Q: The target is a protein kinase domain-containing protein from Mesangiospermae, possibly just one domain of it, and the binder is a nanobody.

Target: MQSGRATAKTDVYSFGVLILEIVSGKRPTDSSFIEKGLNIVGWLNLLVAENRRREIVDPHCEGVQPSSLDSLLLLAIQCVSSIPEDRPTMHRVVQIMESEVTTPCPIDFYDSN

Starting design: EVQLVESGGGVVQPGGSLRLSCAASGFTFEFMYSSWVRQAPGKGPEWVSSISGILETTLYADSVKGRFTISRDNSKNTLYLQMNSLRPEDTALYYCARDFLGPRRARRGEGFDHSSQGTLVTVSS

Folding the sequences together gives this model.
């Protein structure tokens, strides 16, 4: 159905937000965004603009292969792009997850989808 | 418009070194995987190396590990490949490519949506 396909792009965005929360270890109500009037995507954009992108990653993501963590972060950034055409399809998201993610963060985010 | 322009190729003797550059416009390397790919005469493309845009994780083909170093300068939006201890089998057309899938897919030649035209590296005495 047509609304399902439009919702698919919204589902991709929501999935990206979830990945950001898992990778960063931050809840939607985290004080580091709320005090600035931001959500996690706004916080991401702030850190990128200030050249502080490495602060996105939760230091407690021990045991995750760096390339897997980097792939997750880049996937999330693409999923939350303000330009919908730059967002991957859910099929592409699954491809990246299956091929690039070898060790999950200690938070069990594989089960989230 | 996305453009990738490479430079730095040439003729070098075995054991020599070259540094390739790839300047990007229309996007920033910070948000993409970026790769070097080579194509030897009469052969198909061979993935050489990748660097991620955020954490700068680097990966190398086994054939170049310890000899080649990929790097990036965000202030110049430029990707580099430092090639040391060059061998005759490194002779190829080298080009850079943008990738949004990831290095494991890039190793299989997948996920590149834009590439440069290439610069020839010839390793011979």
């Amino acid at each position: 159905m047509q609304s399902g396909r439009a919702t698919a792009k919204t589902d991709v965005y929501s999935f990206g937000v979830l990945i950001l929360e898992i990778v960063s270890g931050k809840r939607p109500t985290d004080s580091s965004f709320i005090e600035k009037g931001l959500n996690i995507v706004g916080w991401l954009n702030l850190l990128v603009a200030e050249n502080r992108r490495r602060e996105i990653v939760d230091p407690h993501c021990e045991g995750v292969q760096p390339s897997s963590l980097d792939s997750l972060l880049l996937l999330a950034i693409q999923c939350v792009s303000s330009i919908p055409e730059d967002r991957p399809t859910m099929h592409r998201v699954v491809q990246i997850m299956e091929s690039e993610v070898t060790t999950p963060c200690p938070i069990d985010f594989y089960d989230s989808n | 418009e996305v453009q990738l322009v490479e430079s730095g190729g040439g003729v070098v003797q075995p054991g020599g070194s070259l540094r390739l550059s790839c300047a990007a416009s229309g996007f920033t390397f910070e948000f993409m995987y970026s790769s070097w790919v080579r194509q030897a005469p009469g052969k198909g493309p061979e993935w050489v190396s990748s660097i991620s845009g955020i954490l700068e994780t680097t990966l190398y083909a086994d054939s170049v590990k310890g000899r080649f170093t990929i790097s990036r300068d965000n202030s110049k939006n430029t990707l580099y490949l430092q090639m040391n201890s060059l061998r005759p089998e490194d002779t190829a057309l080298y080009y850079c490519a943008r990738d949004f899938l990831g290095p494991r897919r890039a190793r299989r030649g997948e996920g590149f949506d834009h590439s440069s035209q290439g610069t020839l590296v010839t390793v011979s005495s």

How does this design sit on the target?

A: It has no reliable predicted placement. Every structure and binding effect here is computed, not measured, and reflects a structure prediction model's judgment of the interface. Numbering is sequential along each chain, not an antibody scheme.

Q: What does R104N in the binder's CDR3 do?

A: The variant is predicted to bind more tightly and becomes the incumbent. A defined pose appears, with N104 hydrogen bonding to the backbone of target S99, resting against target E100 and bonding to it through its own backbone. A short, neutral amide may fit this helix end better than a long arginine.

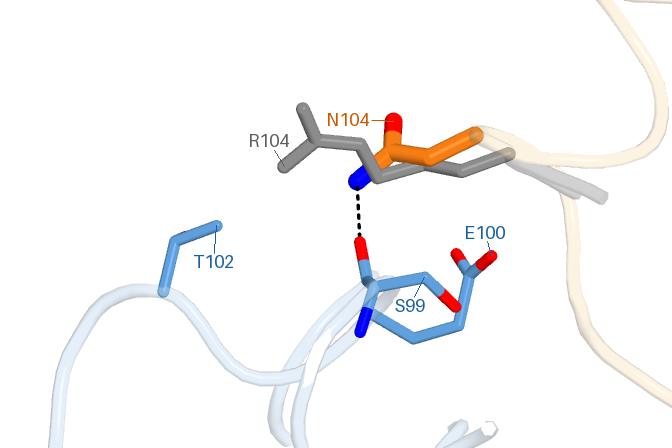
R104N near target S99, E100 and T102, with the old side chain gray, the new one orange and target residues blue. Dashes in these pictures mark polar contacts in a single prediction; the text counts only contacts that most of the models share.

Q: What about M32L/S34T/N104E/G111S, spanning CDR1, CDR3 and the framework?

A: It is predicted to bind more weakly, so the incumbent stays. The pose becomes uncertain. Of the replaced residues, only N104 has substantial contacts, and glutamate there could repel target E100, though that edit isn't tested alone.

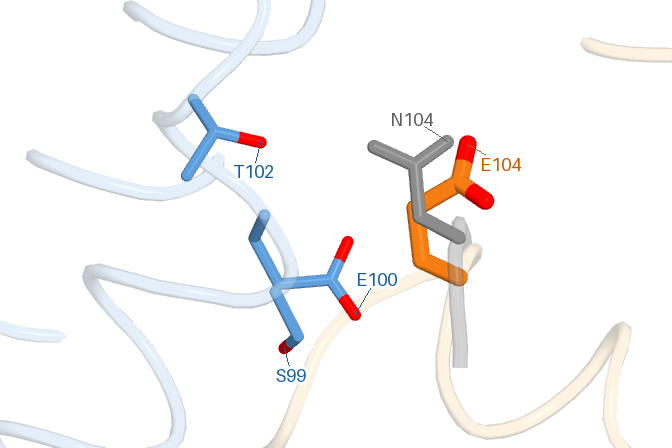
N104E beside target S99, E100 and T102.

Q: And Y33R/I54P/T57N/G102N, across all three CDRs?

A: This variant is predicted to bind far more weakly, with no dependable pose. In the incumbent, I54 lies against target R53, L73, L74 and I77, its backbone bonding to R53, while T57 hydrogen bonds to target D70. Proline removes a backbone NH and may distort CDR2, but the other edits could contribute.

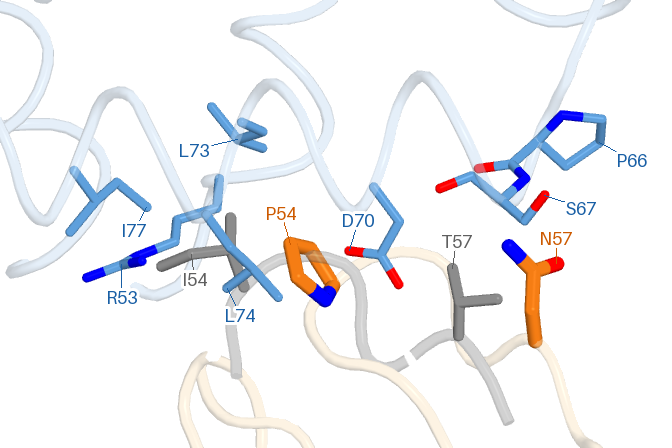
I54P/T57N with target R53, D70, L73, L74 and I77.

Q: How does M32I/Y33S/L101R/P103Y, in CDR1 and CDR3, fare?

A: Much weaker binding is predicted, and the placement is unresolved. Beforehand, binder Y33 touches target S67, S71 and L74, and binder L101 meets target Q95. Arginine at 101 might repel target R92, and losing proline might loosen CDR3; these possibilities can't be separated.

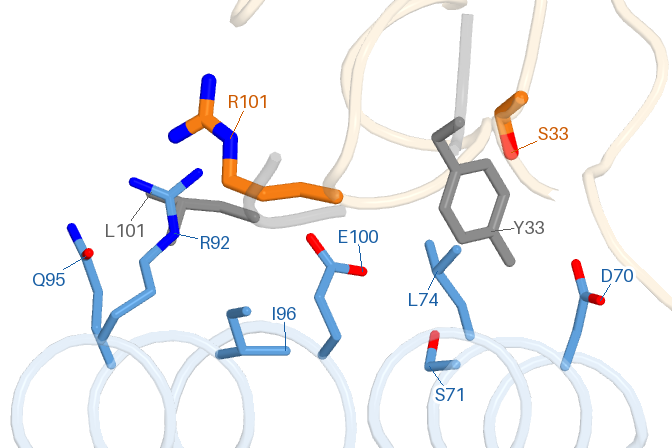
Y33S/L101R with target S71, L74, R92 and Q95.

Q: What happens with L101I by itself?

A: It is predicted to bind more weakly, leaving R104N as the incumbent. Where leucine touches target Q95, isoleucine reaches L74, L75, I96 and E100. Binder F100 shifts from target R92 to Q78, while binder Y33 and R105 lose packing against target S71 and S99, respectively. Branching nearer the backbone may rearrange the loop at a cost the new hydrophobic contacts don't repay.

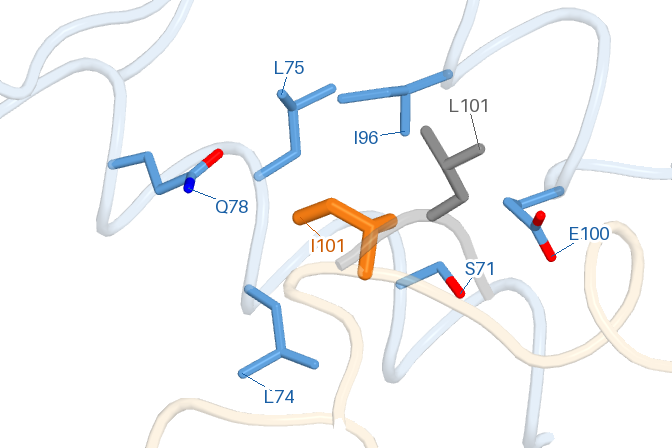
L101I near target L74, L75, I96 and E100, with the old binder overlaid on the new pose.

Q: And L55E in CDR2?

A: That single edit is predicted to weaken binding greatly, and no clear pose remains. Binder L55 nestles against target L69, D70 and L73. Glutamate would put a charge beside two leucines and an acid, probably sacrificing hydrophobic packing while adding repulsion.

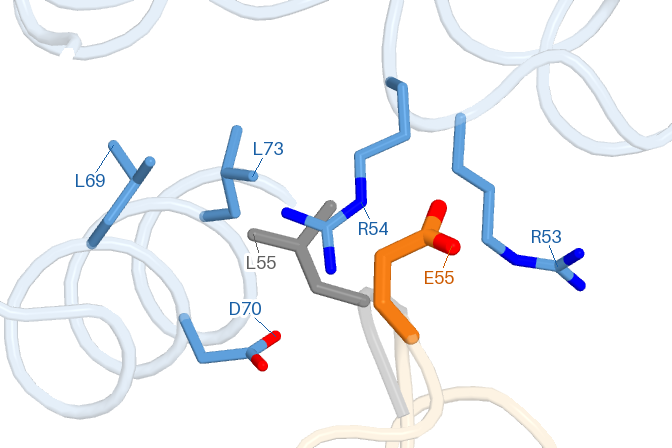
L55E overlaid on the earlier pose, near target L69, D70 and L73.

Q: What comes of M32L/Y33S/S52R/F100Y?

A: The nanobody is predicted to bind much more weakly and cannot be placed reliably. In the incumbent's CDR2, S52 hydrogen bonds to target D70. Arginine offers a complementary charge but may be too large for that space. The binder's Y33 and F100 contacts are also at stake, so the cause is uncertain.

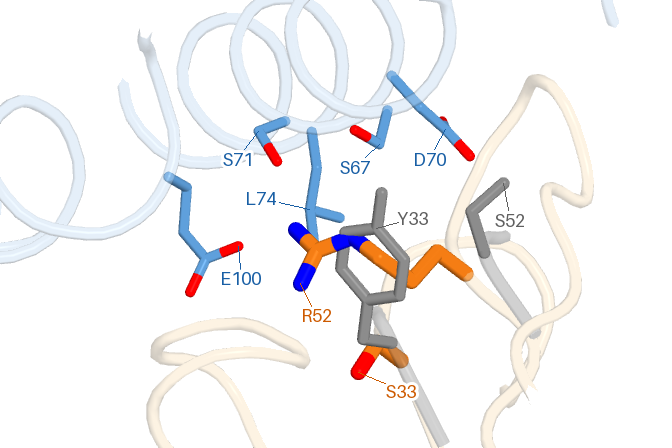
Y33S/S52R with target S67, D70, S71 and L74.

Q: How about F31W/M32Y/P103K/R105K?

A: Predicted binding falls sharply, with no settled pose. Binder F31 in CDR1 rests on target V48 and I77, where tryptophan may be too bulky. In CDR3, lysine might not reproduce the hydrogen bond from R105 to target S99. Neither explanation is isolated.

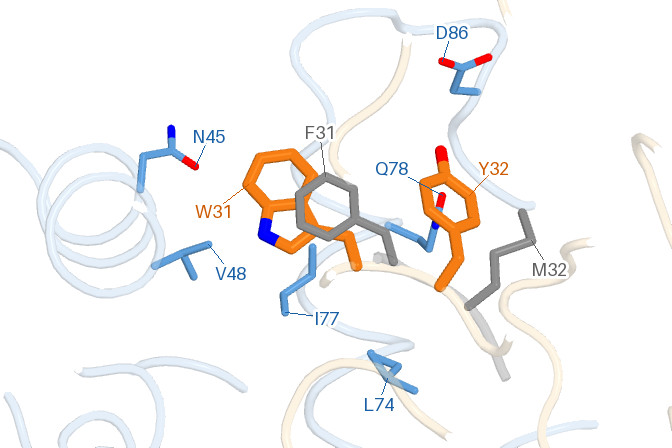
F31W/M32Y with target V48, L74, I77 and Q78.

Q: What does S52L/L55D/E56L/N104K do?

A: It is predicted to bind far more weakly and loses its defined placement. Binder position 52 gives up the hydroxyl suited to target D70, and 104 loses its amide near target S99. An acid also replaces binder L55, which, judging from L55E, could be damaging enough alone.

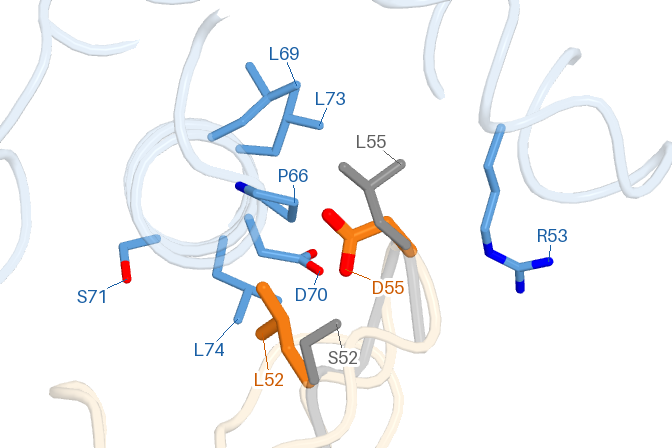
S52L/L55D overlaid on the earlier pose, near target L69, D70 and L73.

Q: And F100N/G102E/P103L/R105N, all within CDR3?

A: Weaker binding is predicted, with an uncertain pose. In the incumbent, G102 and P103 graze target E100, and R105 bonds to target S99 and E100. Adding an acid and removing a positive charge near that glutamate may be unfavorable, as may reshaping the loop.

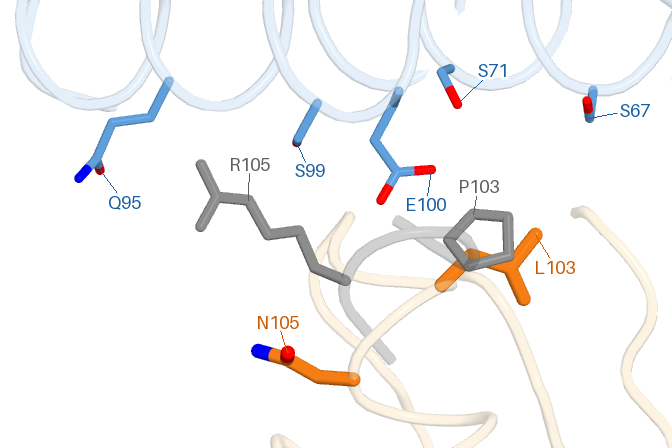
P103L/R105N with target S71, S99 and E100.

Q: What about F100T alone?

A: Predicted binding is essentially unchanged, so the incumbent still carries only R104N. The phenylalanine leans on target R92, whereas threonine just brushes R92 and I96, and binder R105 picks up target Q95. The aromatic ring appears dispensable.

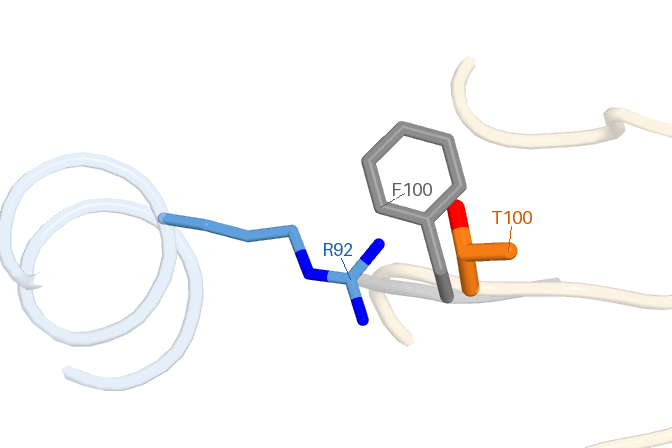
F100T beside target R92.

Q: How does M32Y/E56D/F100T/L101I compare?

A: It is predicted to bind more tightly, and all four edits enter the incumbent. Binder E56 only skims target D70, but D56 forms salt bridges with target R53 and R54, suggesting that the shorter acid is better placed. The binder's T100 backbone bonds to target Q78, I101 meets target R92 and E100, and Y32 stays marginal at target L74.

Elsewhere, binder F31 gains target L44 and binder G53 bonds to target R53, although binder E30 loses its salt bridge to that arginine. No single edit earns the credit, but L101I, unfavorable alone, is evidently acceptable in this company.

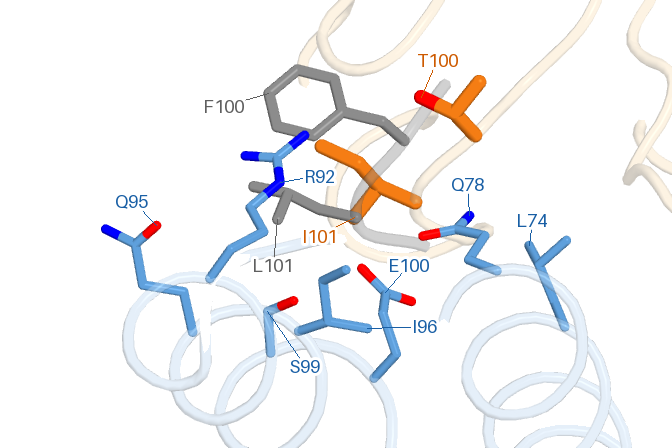
F100T/L101I with target Q78, R92, Q95 and E100.

Q: What follows from Y32P/D56N/T100L/R105P?

A: This variant is predicted to bind far more weakly than the new incumbent and is set aside without a clear pose. Neutralizing binder D56 removes the charge that pairs with target R53 and R54. The prolines may also distort CDR1 and disrupt the backbone bond from binder R105 to target E100.

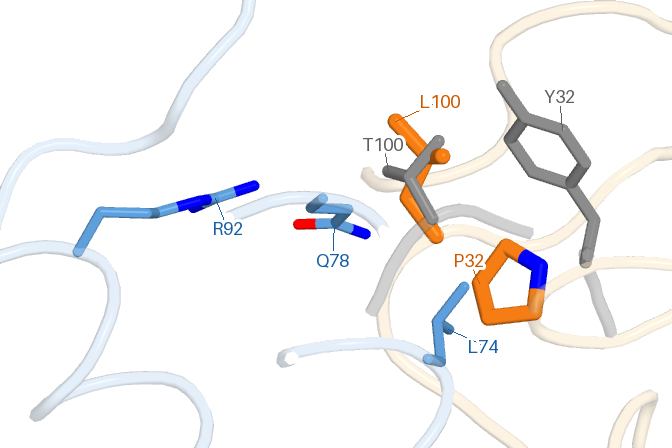
Y32P/T100L overlaid on the earlier pose, near target L74, Q78 and R92.

Q: And T28S/Y33G/S34T/T58I, in CDR1 and CDR2?

A: Tighter binding is predicted, making this the incumbent. Glycine gives up the contacts of binder Y33 with target S67, D70, S71 and L74, and none of the four new residues touches the target steadily. Binder L55 and N104 also lose hydrogen bonds to target D70 and S99, respectively, and framework R72 approaches the like-charged target R53.

However, binder Y32 now settles against target L74 and Q78. Removing the neighboring ring may make room for that, but the contacts explain the gain only partly.

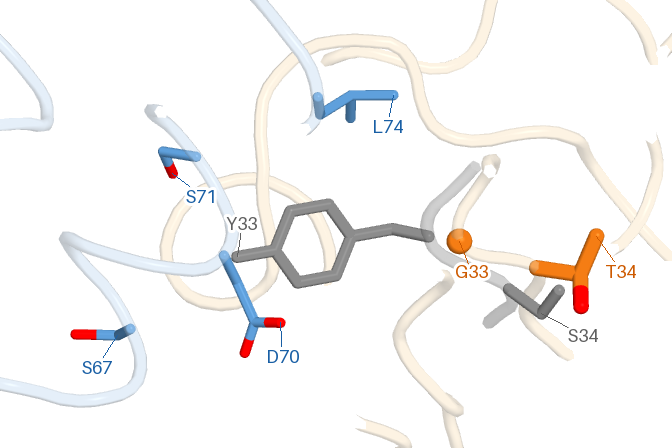
Y33G/S34T with target S67, D70, S71 and L74.

Q: What does E30D in CDR1 change?

A: It is predicted to bind about as tightly, and the incumbent keeps E30. Either acid lies against target V48, so that contact seems indifferent to one methylene.

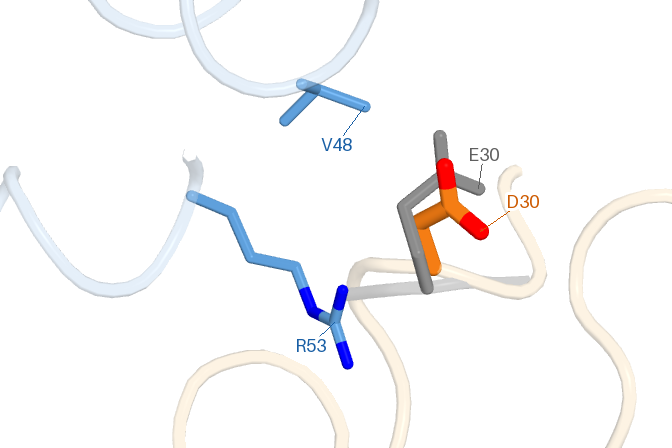
E30D near target V48 and R53.

Q: And F29L, also in CDR1?

A: The variant is predicted to bind more tightly and takes over as incumbent. Neither side chain has a lasting target contact, yet binder E30 regains its salt bridge to target R53, and binder D99 meets target L74. The effect is probably indirect, perhaps through how the smaller residue seats CDR1.

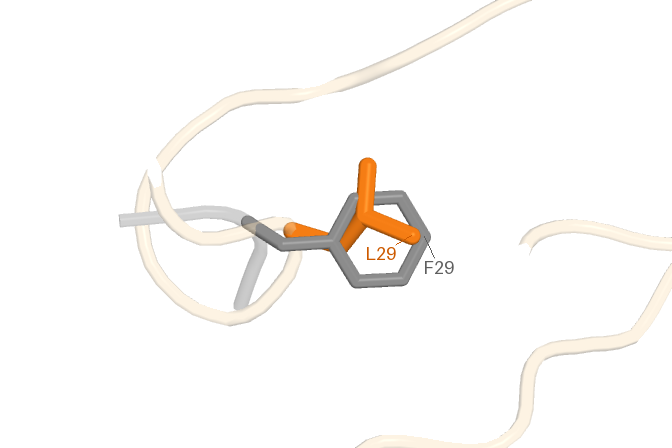
F29L, with no target residue close enough to be drawn.

Q: Which design is best overall?

A: The one carrying T28S/F29L/M32Y/Y33G/S34T/E56D/T58I/F100T/L101I/R104N. It is predicted to bind far more tightly than the start, with a confidently modelled interface.

Final design: EVQLVESGGGVVQPGGSLRLSCAASGFSLEFYGTSWVRQAPGKGPEWVSSISGILDTILYADSVKGRFTISRDNSKNTLYLQMNSLRPEDTALYYCARDTIGPNRARRGEGFDHSSQGTLVTVSS

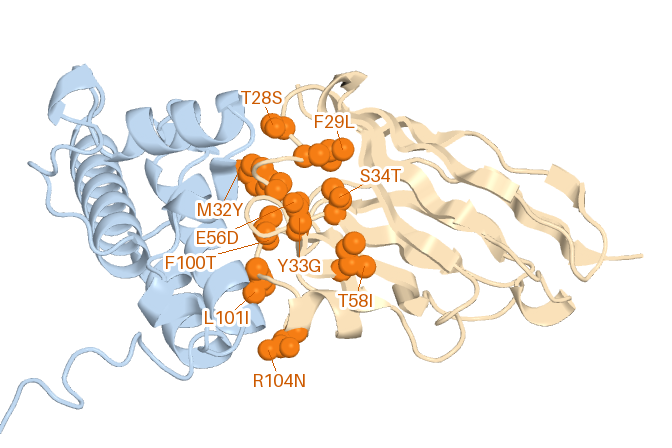
The final complex, with the target pale blue, the binder pale orange and side chains that differ from the start as orange spheres.

Q: What does this target want from a binder?

A: The predictions favor hydrophobic cover for its helices: binder F31 on target L44, V48 and I77, binder Y32 on target L74 and Q78, and the binder's aliphatic I54 and L55 across target L69, L73 and I77.

Around that core, they favor small hydroxyl residues at binder 52 and 57 for target D70, acids at binder 30 and 56 for target R53, and arginine at binder 105 for target E100. Backbone hydrogen bonds tie CDR2 to target R53 and R54, and CDR3 to target S71 and Q78. Single edits support asparagine at binder 104 and leucine at 29, though neither contacts the target in the final model.

The clearest thing to avoid is an acid at binder 55. More tentatively, since these edits come in groups, the predictions disfavor bulky residues at 52, a charge at 104, losing the acid at 56, and proline at 32, 54 or 105.